# A helical minibinder against a MutT/nudix family protein

The binder covers a patch of a MutT/nudix family protein from the Terrabacteria group, made up of a turn between two strands, a nearby loop and a helix toward the C-terminus. This surface mixes acidic, amide and hydrophobic side chains, and the 65-residue binder faces it with two helices.

Target sequence: MEYIKWLRGKVGQDYVILNFAGAIIQDKLGRLLLQKRGDNHQWGFPGGCIEIGESAEETVIREVKEETGFDININGMIGVYSKYFHEYPNGDKAQTICVFFDCSLIGGEMKIDQSETLELEFFDIEQIPPLFHQQHCDALEDFLNNKRGVYR

Starting design: SDIDILEELAQIIRRLLRRLSRALRRVVENGGDEEVIEAIQQIRRKLARILRKIMRARAEAQNYS

Here is the predicted structure of the unmutated complex.
């Protein structure tokens, strides 16, 4: 059972704290992988909710494989981004805590899950589109400033 | 004007990024030194960050001009 679905069954739409892991994935030329989200048609980094029994590392590898078809190597942690708020279209509300990882593409074949992801694209770093949430914007800023191990 | 200066700076940075991207491609294709590749990437990331700051400053100047 998905943790978020189980939790919402208990608490409804009240604010909860949710834990996520996300990936800034580079190819050999330093282009960054972004996904266009099905729920809001905006761009963001791949990732997902940490499930009971998973570490953040296990989560990000699993979610990237599920969402994009790609295999990744984790180069290190960019940081923890812990005071961010999101109100979802269905009325759910969360404070989100995300661990962002610096990752390299190492294999796999691109697969788009049309139910959650409209597009996947590698962007040159000078052409990164607006991202859907400040949490992702702050992680990108730290990544571009070559910061690692940050706490936000 | 401040907007004209910010536009000129952005154009300079975009040209630098294009030249570095072409150089990076050649180094990668020729099996170049991994330390040199990473150094170029770190420079490119810093320039991209500066470009993003210039674009935000330009947008703010347009809103208040």
């Amino acid at each position: 059972m998905e943790y978020i679905k189980w939790l919402r069954g208990k608490v409804g739409q009240d604010y909860v704290i949710l834990n996520f892991a996300g990936a800034i994935i580079q190819d050999k030329l330093g282009r960054l992988l972004l996904q266009k989200r099905g729920d809001n048609h905006q761009w963001g980094f791949p990732g997902g909710c940490i499930e009971i029994g998973e570490s953040a590392e296990e989560t990000v590898i699993r979610e990237v494989k599920e969402e994009t078809g790609f295999d990744i190597n984790i180069n290190g942690m960019i940081g923890v981004y812990s005071k961010y708020f999101h109100e979802y279209p269905n009325g759910d509300k969360a404070q989100t805590i995300c661990v962002f990882f610096d990752c390299s593409l190492i294999g796999g074949e691109m697969k788009i899950d049309q139910s959650e992801t409209l597009e996947l694209e590698f962007f040159d770093i000078e052409q990164i589109p607006p991202l859907f949430h400040q949490q992702h914007c702050d992680a990108l800023e730290d990544f571009l400033n070559n910061k690692r191990g940050v706490y936000r | 004007s401040d907007i004209d200066i910010l536009e000129e700076l952005a154009q300079i940075i975009r040209r630098l990024l294009r030249r570095l991207s072409r150089a990076l491609r050649r180094v990668v294709e020729n099996g170049g030194d991994e330390e040199v590749i990473e150094a170029i990437q770190q420079i490119r990331r810093k320039l991209a960050r500066i470009l993003r700051k210039i674009m935000r400053a330009r947008a703010e100047a347009q809103n208040y001009s």

Every structure and outcome here reflects how a predictive model sees the interface, and none is a laboratory measurement. Each step makes one or two swaps in the running best and is judged against it.

## Helix 2 and the target helix

The first step is R49K, in binder helix 2, where the arginine forms a salt bridge with target E141 and lies against L144 and N145. The variant shows a large loss in predicted affinity. The model cannot place it reliably, so no contacts explain the result, but retaining the positive charge is evidently not enough.

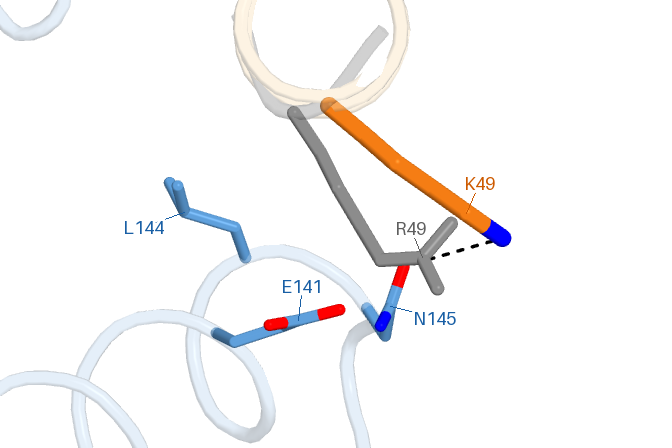
R49K near target E141, L144 and N145, with the old side chain in gray, the new one in orange and target residues in blue. Each close-up shows one of several predicted models, with close polar atoms joined by dashes; the description keeps to bonds found in a majority of the models.

R52K changes a helix 2 arginine that only grazes target I128, L140 and L144. Under this swap, predicted binding is far worse. No dependable bound structure emerges, and the arginine's faint contacts do not account for so large an effect.

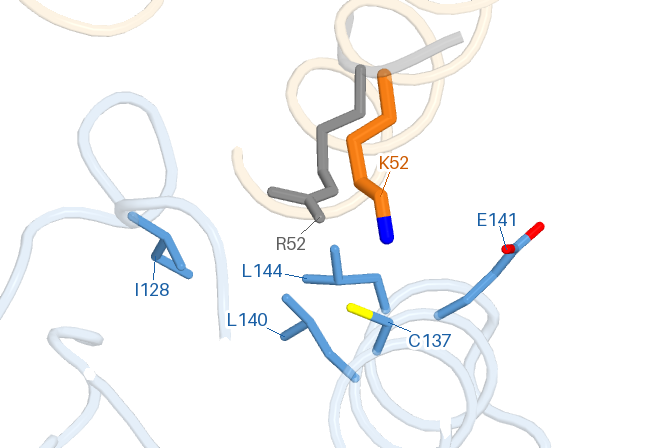
R52K with target I128, L140, E141 and L144.

R45F replaces an arginine that hydrogen-bonds to target Q26 and N146 and rests on F143 and L144, close to the like charge of R148. With phenylalanine in place, the binder is expected to bind far more loosely. Its position on the target becomes uncertain. The ring could suit the hydrophobic neighbors, but it cannot donate hydrogen bonds, which may be the cost.

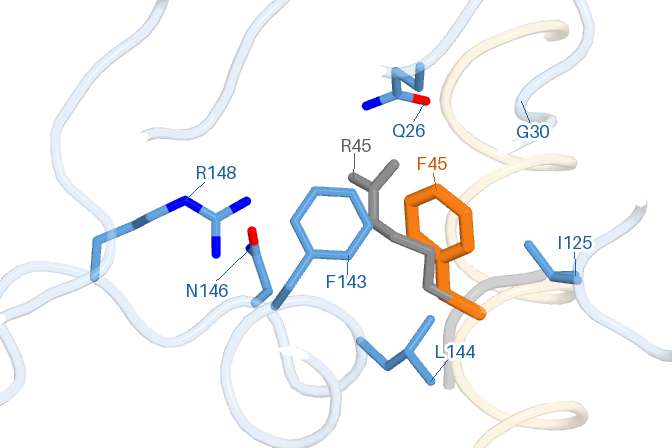
R45F among target Q26, F143, L144, N146 and R148.

## The acidic loop and the helix 2 face

S21R lengthens a helix 1 residue that has no steady contact with the target. The variant gives a gain in predicted affinity and becomes the running best. R21 forms a salt bridge with target E126, and binder R44 also pairs with E126 while giving up its hydrogen bond to the backbone of target L29. A long, positive side chain probably helps by reaching an acidic loop that serine cannot.

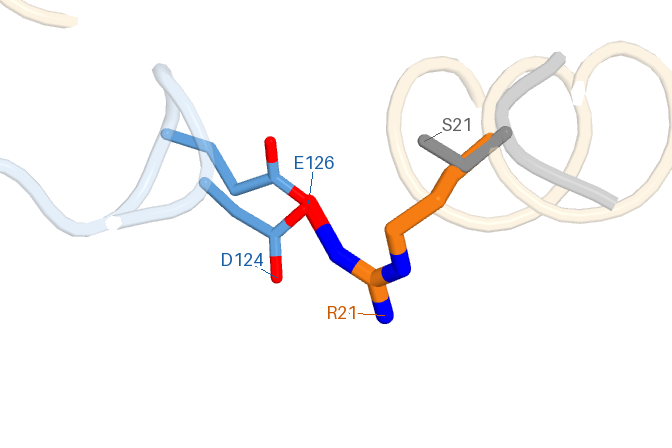
S21R beside target D124 and E126.

The next step combines R45I and R52Q in helix 2. R45 hydrogen-bonds to target Q26 and N146 and contacts F143 and L144, while R52 brushes I128, L140, E141 and L144. Under the pair, computed binding is far worse. The model finds no trustworthy placement. Isoleucine, like phenylalanine, lacks a hydrogen-bonding group, but the loss cannot be assigned to either swap alone.

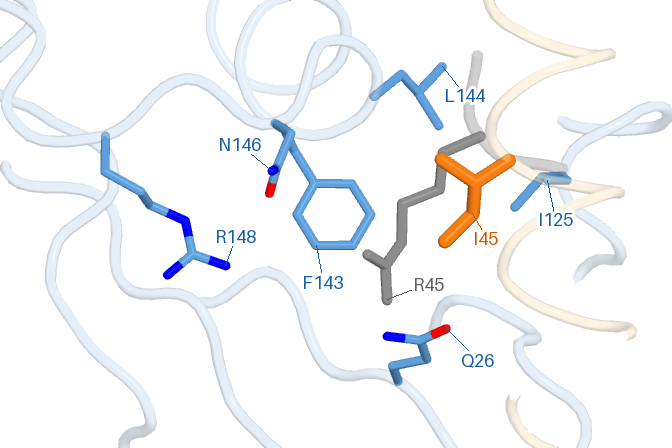
R45I with target Q26, I125, F143, L144 and N146.

R49A trims the helix 2 arginine that pairs with target E141 and touches L144 and N145. Once alanine is in place, the binder is predicted to bind more tightly, and the swap is carried forward. A49 sits against target L144, and binder A48 now reaches that leucine too. A small side chain may let the helix settle closer, outweighing the lost salt bridge. The lysine tried earlier, in the starting design, would offer no such room.

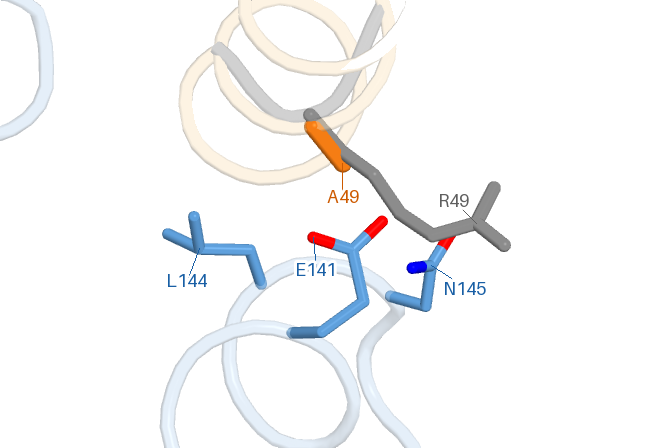
R49A next to target E141, L144 and N145.

R19E reverses the charge of a helix 1 residue that makes no lasting target contact. Predicted affinity is about level, and the running best keeps R19. The glutamate also stays clear of the target, which likely explains why its charge matters little.

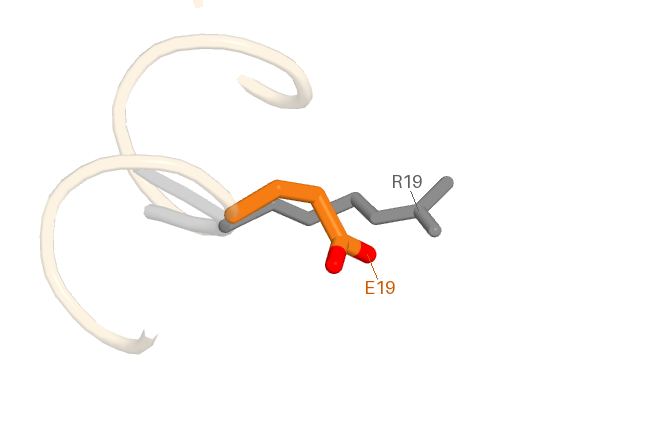
R19E, with no target residue close enough to be drawn.

R44K alters the helix 2 arginine that lies against target I125 and forms a salt bridge with E126. Under this swap, modelled binding is worse. K44 only skims target L29 and I125, and the salt bridge is gone. Arginine's greater reach and broad, flat tip probably let it engage I125 and E126 together.

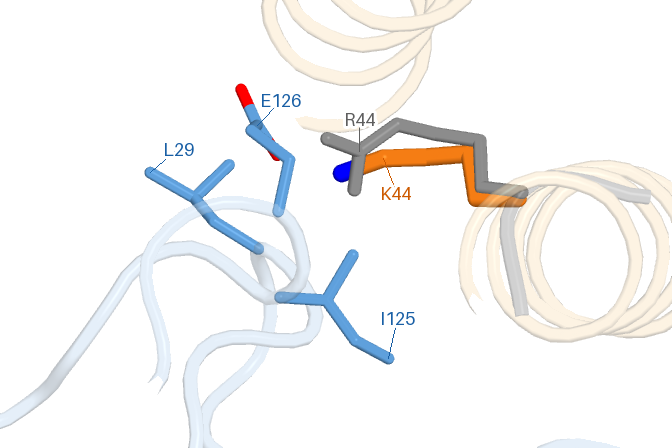
R44K with target L29, I125 and E126.

## The strand turn and the hydrophobic patch

Q41K and R45Y enter helix 2 together. Q41 lightly touches target K28, L29 and G30, while R45 hydrogen-bonds to Q26 and N146 and rests on F143 and L144. With both swaps, the binder is expected to bind more tightly, and this design becomes the running best.

K41 hydrogen-bonds to target Q26 and the D27 backbone and contacts G30. Y45 lies against G30, I125, F143 and L144 and hydrogen-bonds to the G30 backbone, while binder Q42 loses its hydrogen bond and packing with target N146. Tyrosine seems to cover the hydrophobic patch while supplying the hydroxyl that phenylalanine lacks. However, phenylalanine was tried in an earlier design, and neither of the present swaps is tested alone, so the credit belongs to the pair.

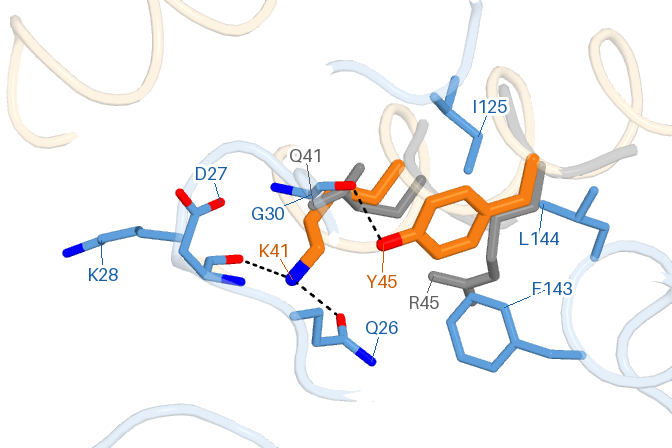
R45Y and Q41K with target Q26, D27, G30, I125, F143 and L144.

Y45E replaces that tyrosine, with its packing and its hydrogen bond to target G30. The variant suffers a large loss in predicted affinity. E45 still touches target I125, F143 and L144 but no longer engages G30. Binder K41 trades its bond to target Q26 for one to the K28 backbone, and binder R21 gains a salt bridge with target D124. These additions do not compensate, probably because a carboxylate is costly to bury among hydrophobic side chains.

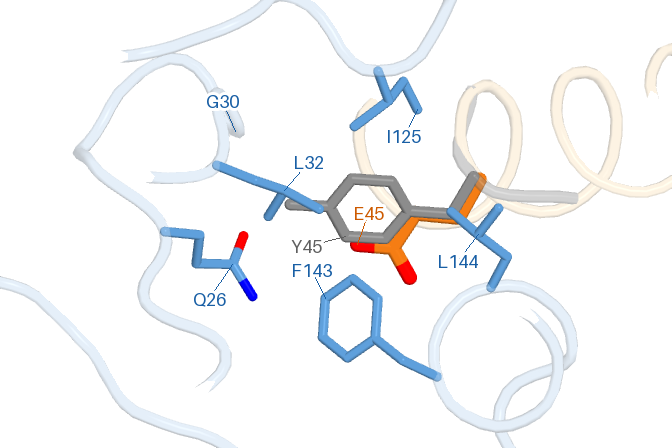
Y45E among target Q26, G30, I125, F143 and L144.

Q42R changes a helix 2 glutamine that now has only marginal contact with target N146. Under this swap, predicted binding is essentially unaffected, and Q42 stays. The arginine finds no steady partner, suggesting that this position contributes little in the current design.

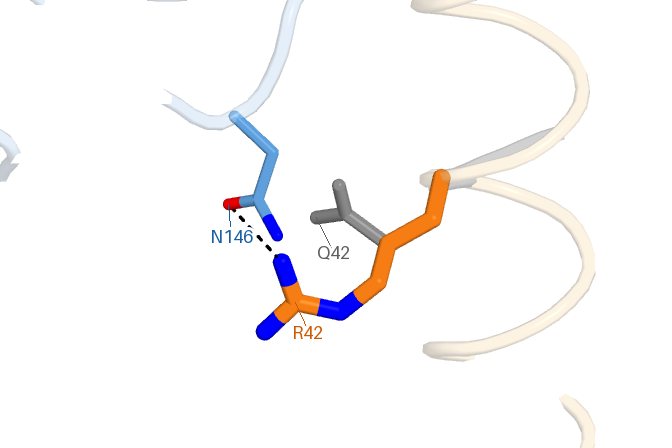
Q42R near target N146.

K41L and R52M are made together in helix 2. K41 hydrogen-bonds to target Q26 and the D27 backbone and touches G30, and R52 by now forms a salt bridge with E141. With the pair in place, the binder is predicted to bind more loosely. L41 merely grazes target K28, L29 and G30, and M52 lies against L140 and E141 with no charge to pair. Binder R21 gains a salt bridge with target D124 and binder Y45 a hydrogen bond to Q26, but binder R25 comes near the like-charged target R31. Losing the polar contacts at 41, at 52 or at both could explain the decline.

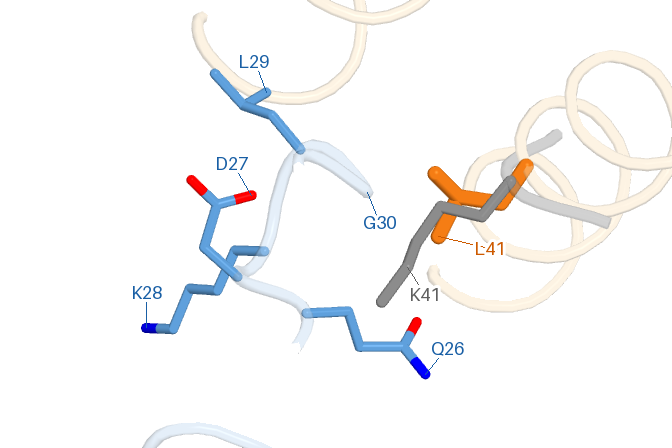
K41L beside target Q26, D27, K28, L29 and G30.

## Helix 1 along the acidic loop

L17F enlarges a helix 1 leucine that rests against target E126. The result is a loss in predicted affinity. F17 touches both I125 and E126 of the target, but binder R44 loses its contact with I125 while gaining a salt bridge with D124, and binder R21 no longer lies against D124. The ring may crowd the arginines out of their preferred arrangement.

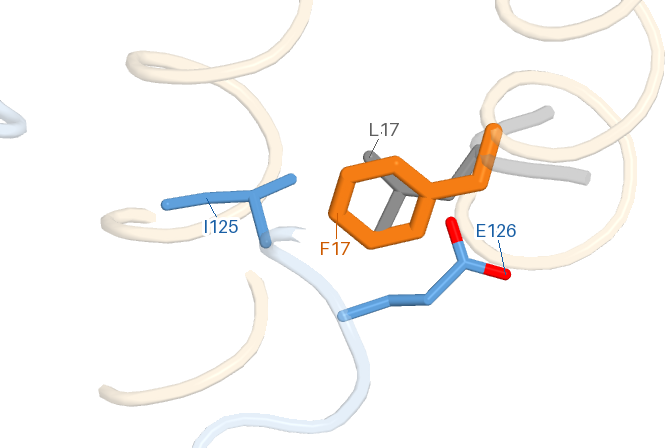
L17F with target I125 and E126.

L17K puts a positive charge at the same contact with target E126. Under this swap, computed binding is worse. K17 touches E126 without forming a salt bridge. Binder R21 and R44 both pair with target D124, though R21 loses its packing there. As with phenylalanine, the neighbors rearrange to no benefit, which suggests that leucine's compact shape fits this spot better.

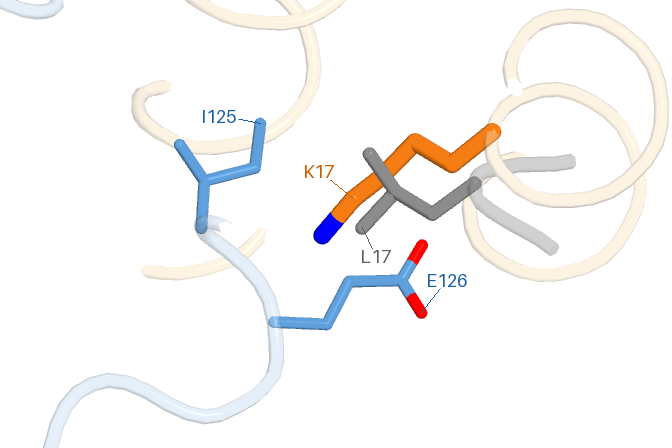
L17K with target I125 and E126.

R21Y replaces the helix 1 arginine that lies against target D124 and pairs with E126. With tyrosine in place, the binder is expected to bind about as before, and R21 is retained. Y21 rests on target L29 instead, and binder R44 moves its salt bridge from E126 to D124. The new packing may offset the lost charge pair, so position 21 appears to have more than one way to engage the target.

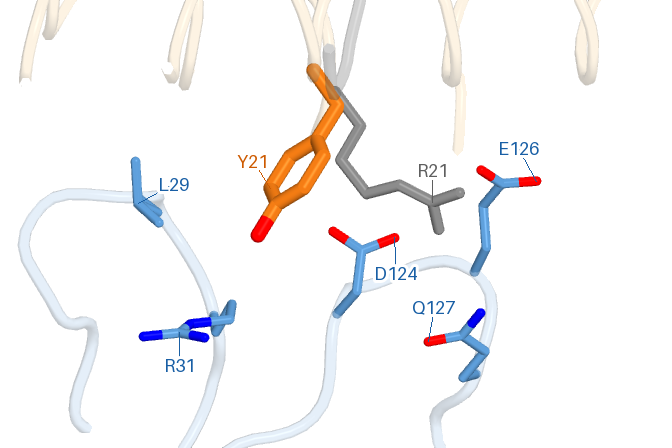
R21Y among target L29, R31, D124, E126 and Q127.

## Positions around the strand turn and loop

E38T shortens a helix 2 glutamate that just reaches target Q26. Predicted affinity is roughly unchanged, and the swap is not kept. T38 has no persistent target contact, and the faint one it gives up was probably worth little.

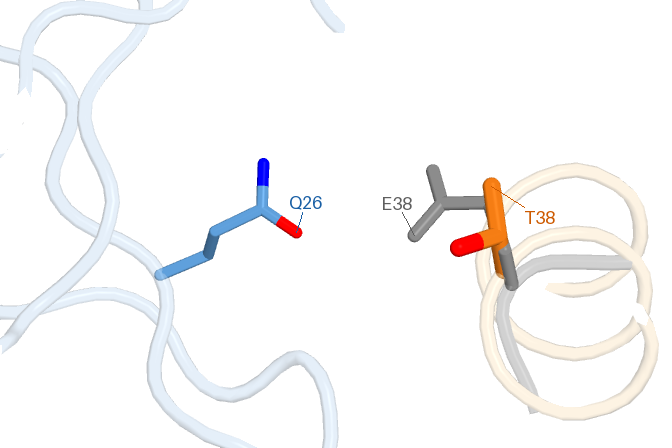
E38T near target Q26.

Y45D replaces the helix 2 tyrosine that hydrogen-bonds to the target G30 backbone and lies against G30, I125, F143 and L144. Under this swap, modelled binding is far worse. The model no longer settles on a bound arrangement. Aspartate probably shares glutamate's difficulty with the hydrophobic patch and is too short to cover it.

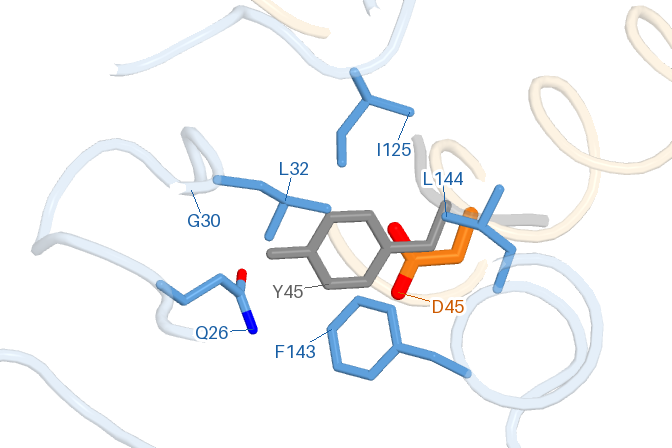
Y45D among target Q26, G30, I125, F143 and L144.

R21E and K41M change both helices at once. R21 touches target D124 and pairs with E126, while K41 hydrogen-bonds to Q26 and the D27 backbone and contacts G30. With both swaps, the binder is predicted to bind far more loosely. E21 only brushes target D124, and M41 keeps the G30 contact without the hydrogen bonds. Binder R44 gains a salt bridge with target D124 and binder Y45 a hydrogen bond to Q26, while binder R25 approaches the like charge of target R31. Repulsion from the acidic loop and lost bonding at the turn are both plausible causes, and this step cannot separate them.

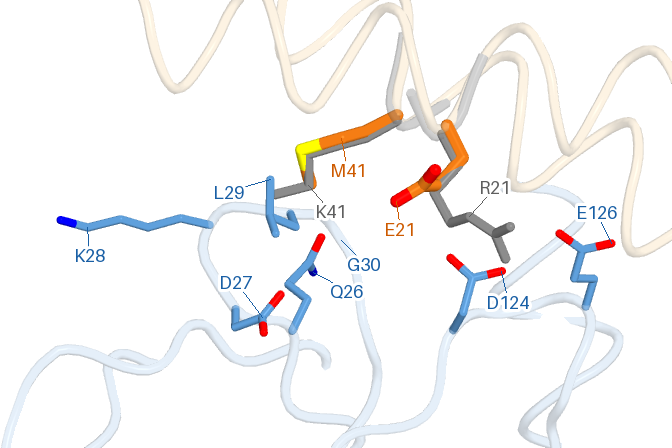
K41M and R21E with target Q26, D27, G30, D124 and E126.

## The interface as a whole

The best design overall carries S21R, Q41K, R45Y and R49A. It is predicted to bind far better than the starting design, with a confidently modelled interface.

Final design: SDIDILEELAQIIRRLLRRLRRALRRVVENGGDEEVIEAIKQIRYKLAAILRKIMRARAEAQNYS

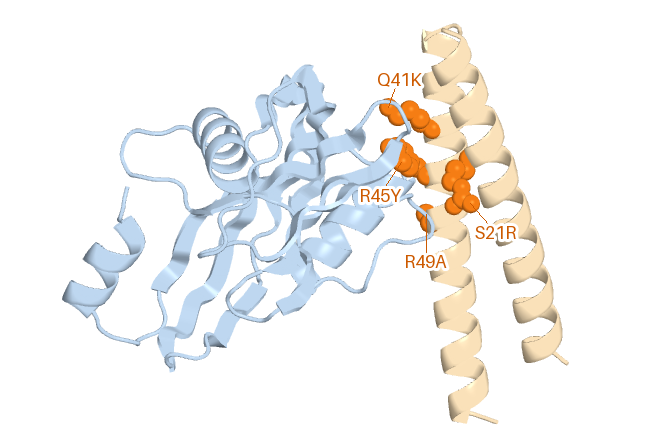
The final complex, with the target in pale blue, the binder in pale orange and the side chains that differ from the start as orange spheres.

At the center, the predictions favor tyrosine at binder position 45, covering target I125, F143 and L144 and hydrogen-bonding to the G30 backbone. It arrives together with lysine at 41, which donates hydrogen bonds to the strand turn. Alanine at 49 is favored even at the cost of a salt bridge, and it joins binder A48 against target L144.

Around this center, the predictions favor arginine at binder 44 for target I125 and E126, leucine at 17, and a long side chain at 21, either arginine toward the acidic loop or tyrosine toward L29. Binder R52 and R56 pair with target E141, although R56 is untested. Also untested are binder L24, R25 and V28, which contact target L29, and binder K46, which hydrogen-bonds to N145. Binder positions 19, 38 and 42 tolerate the swaps tried.

The predictions disfavor acidic residues at 45, and phenylalanine there in the starting design, as well as phenylalanine or lysine at 17. They also argue against treating lysine as a substitute for arginine, since it lowers predicted affinity at 44, 49 and 52. Hydrophobic residues at 41, isoleucine at 45, uncharged residues at 52 and glutamate at 21 all look unfavorable, but each is seen only as part of a double swap.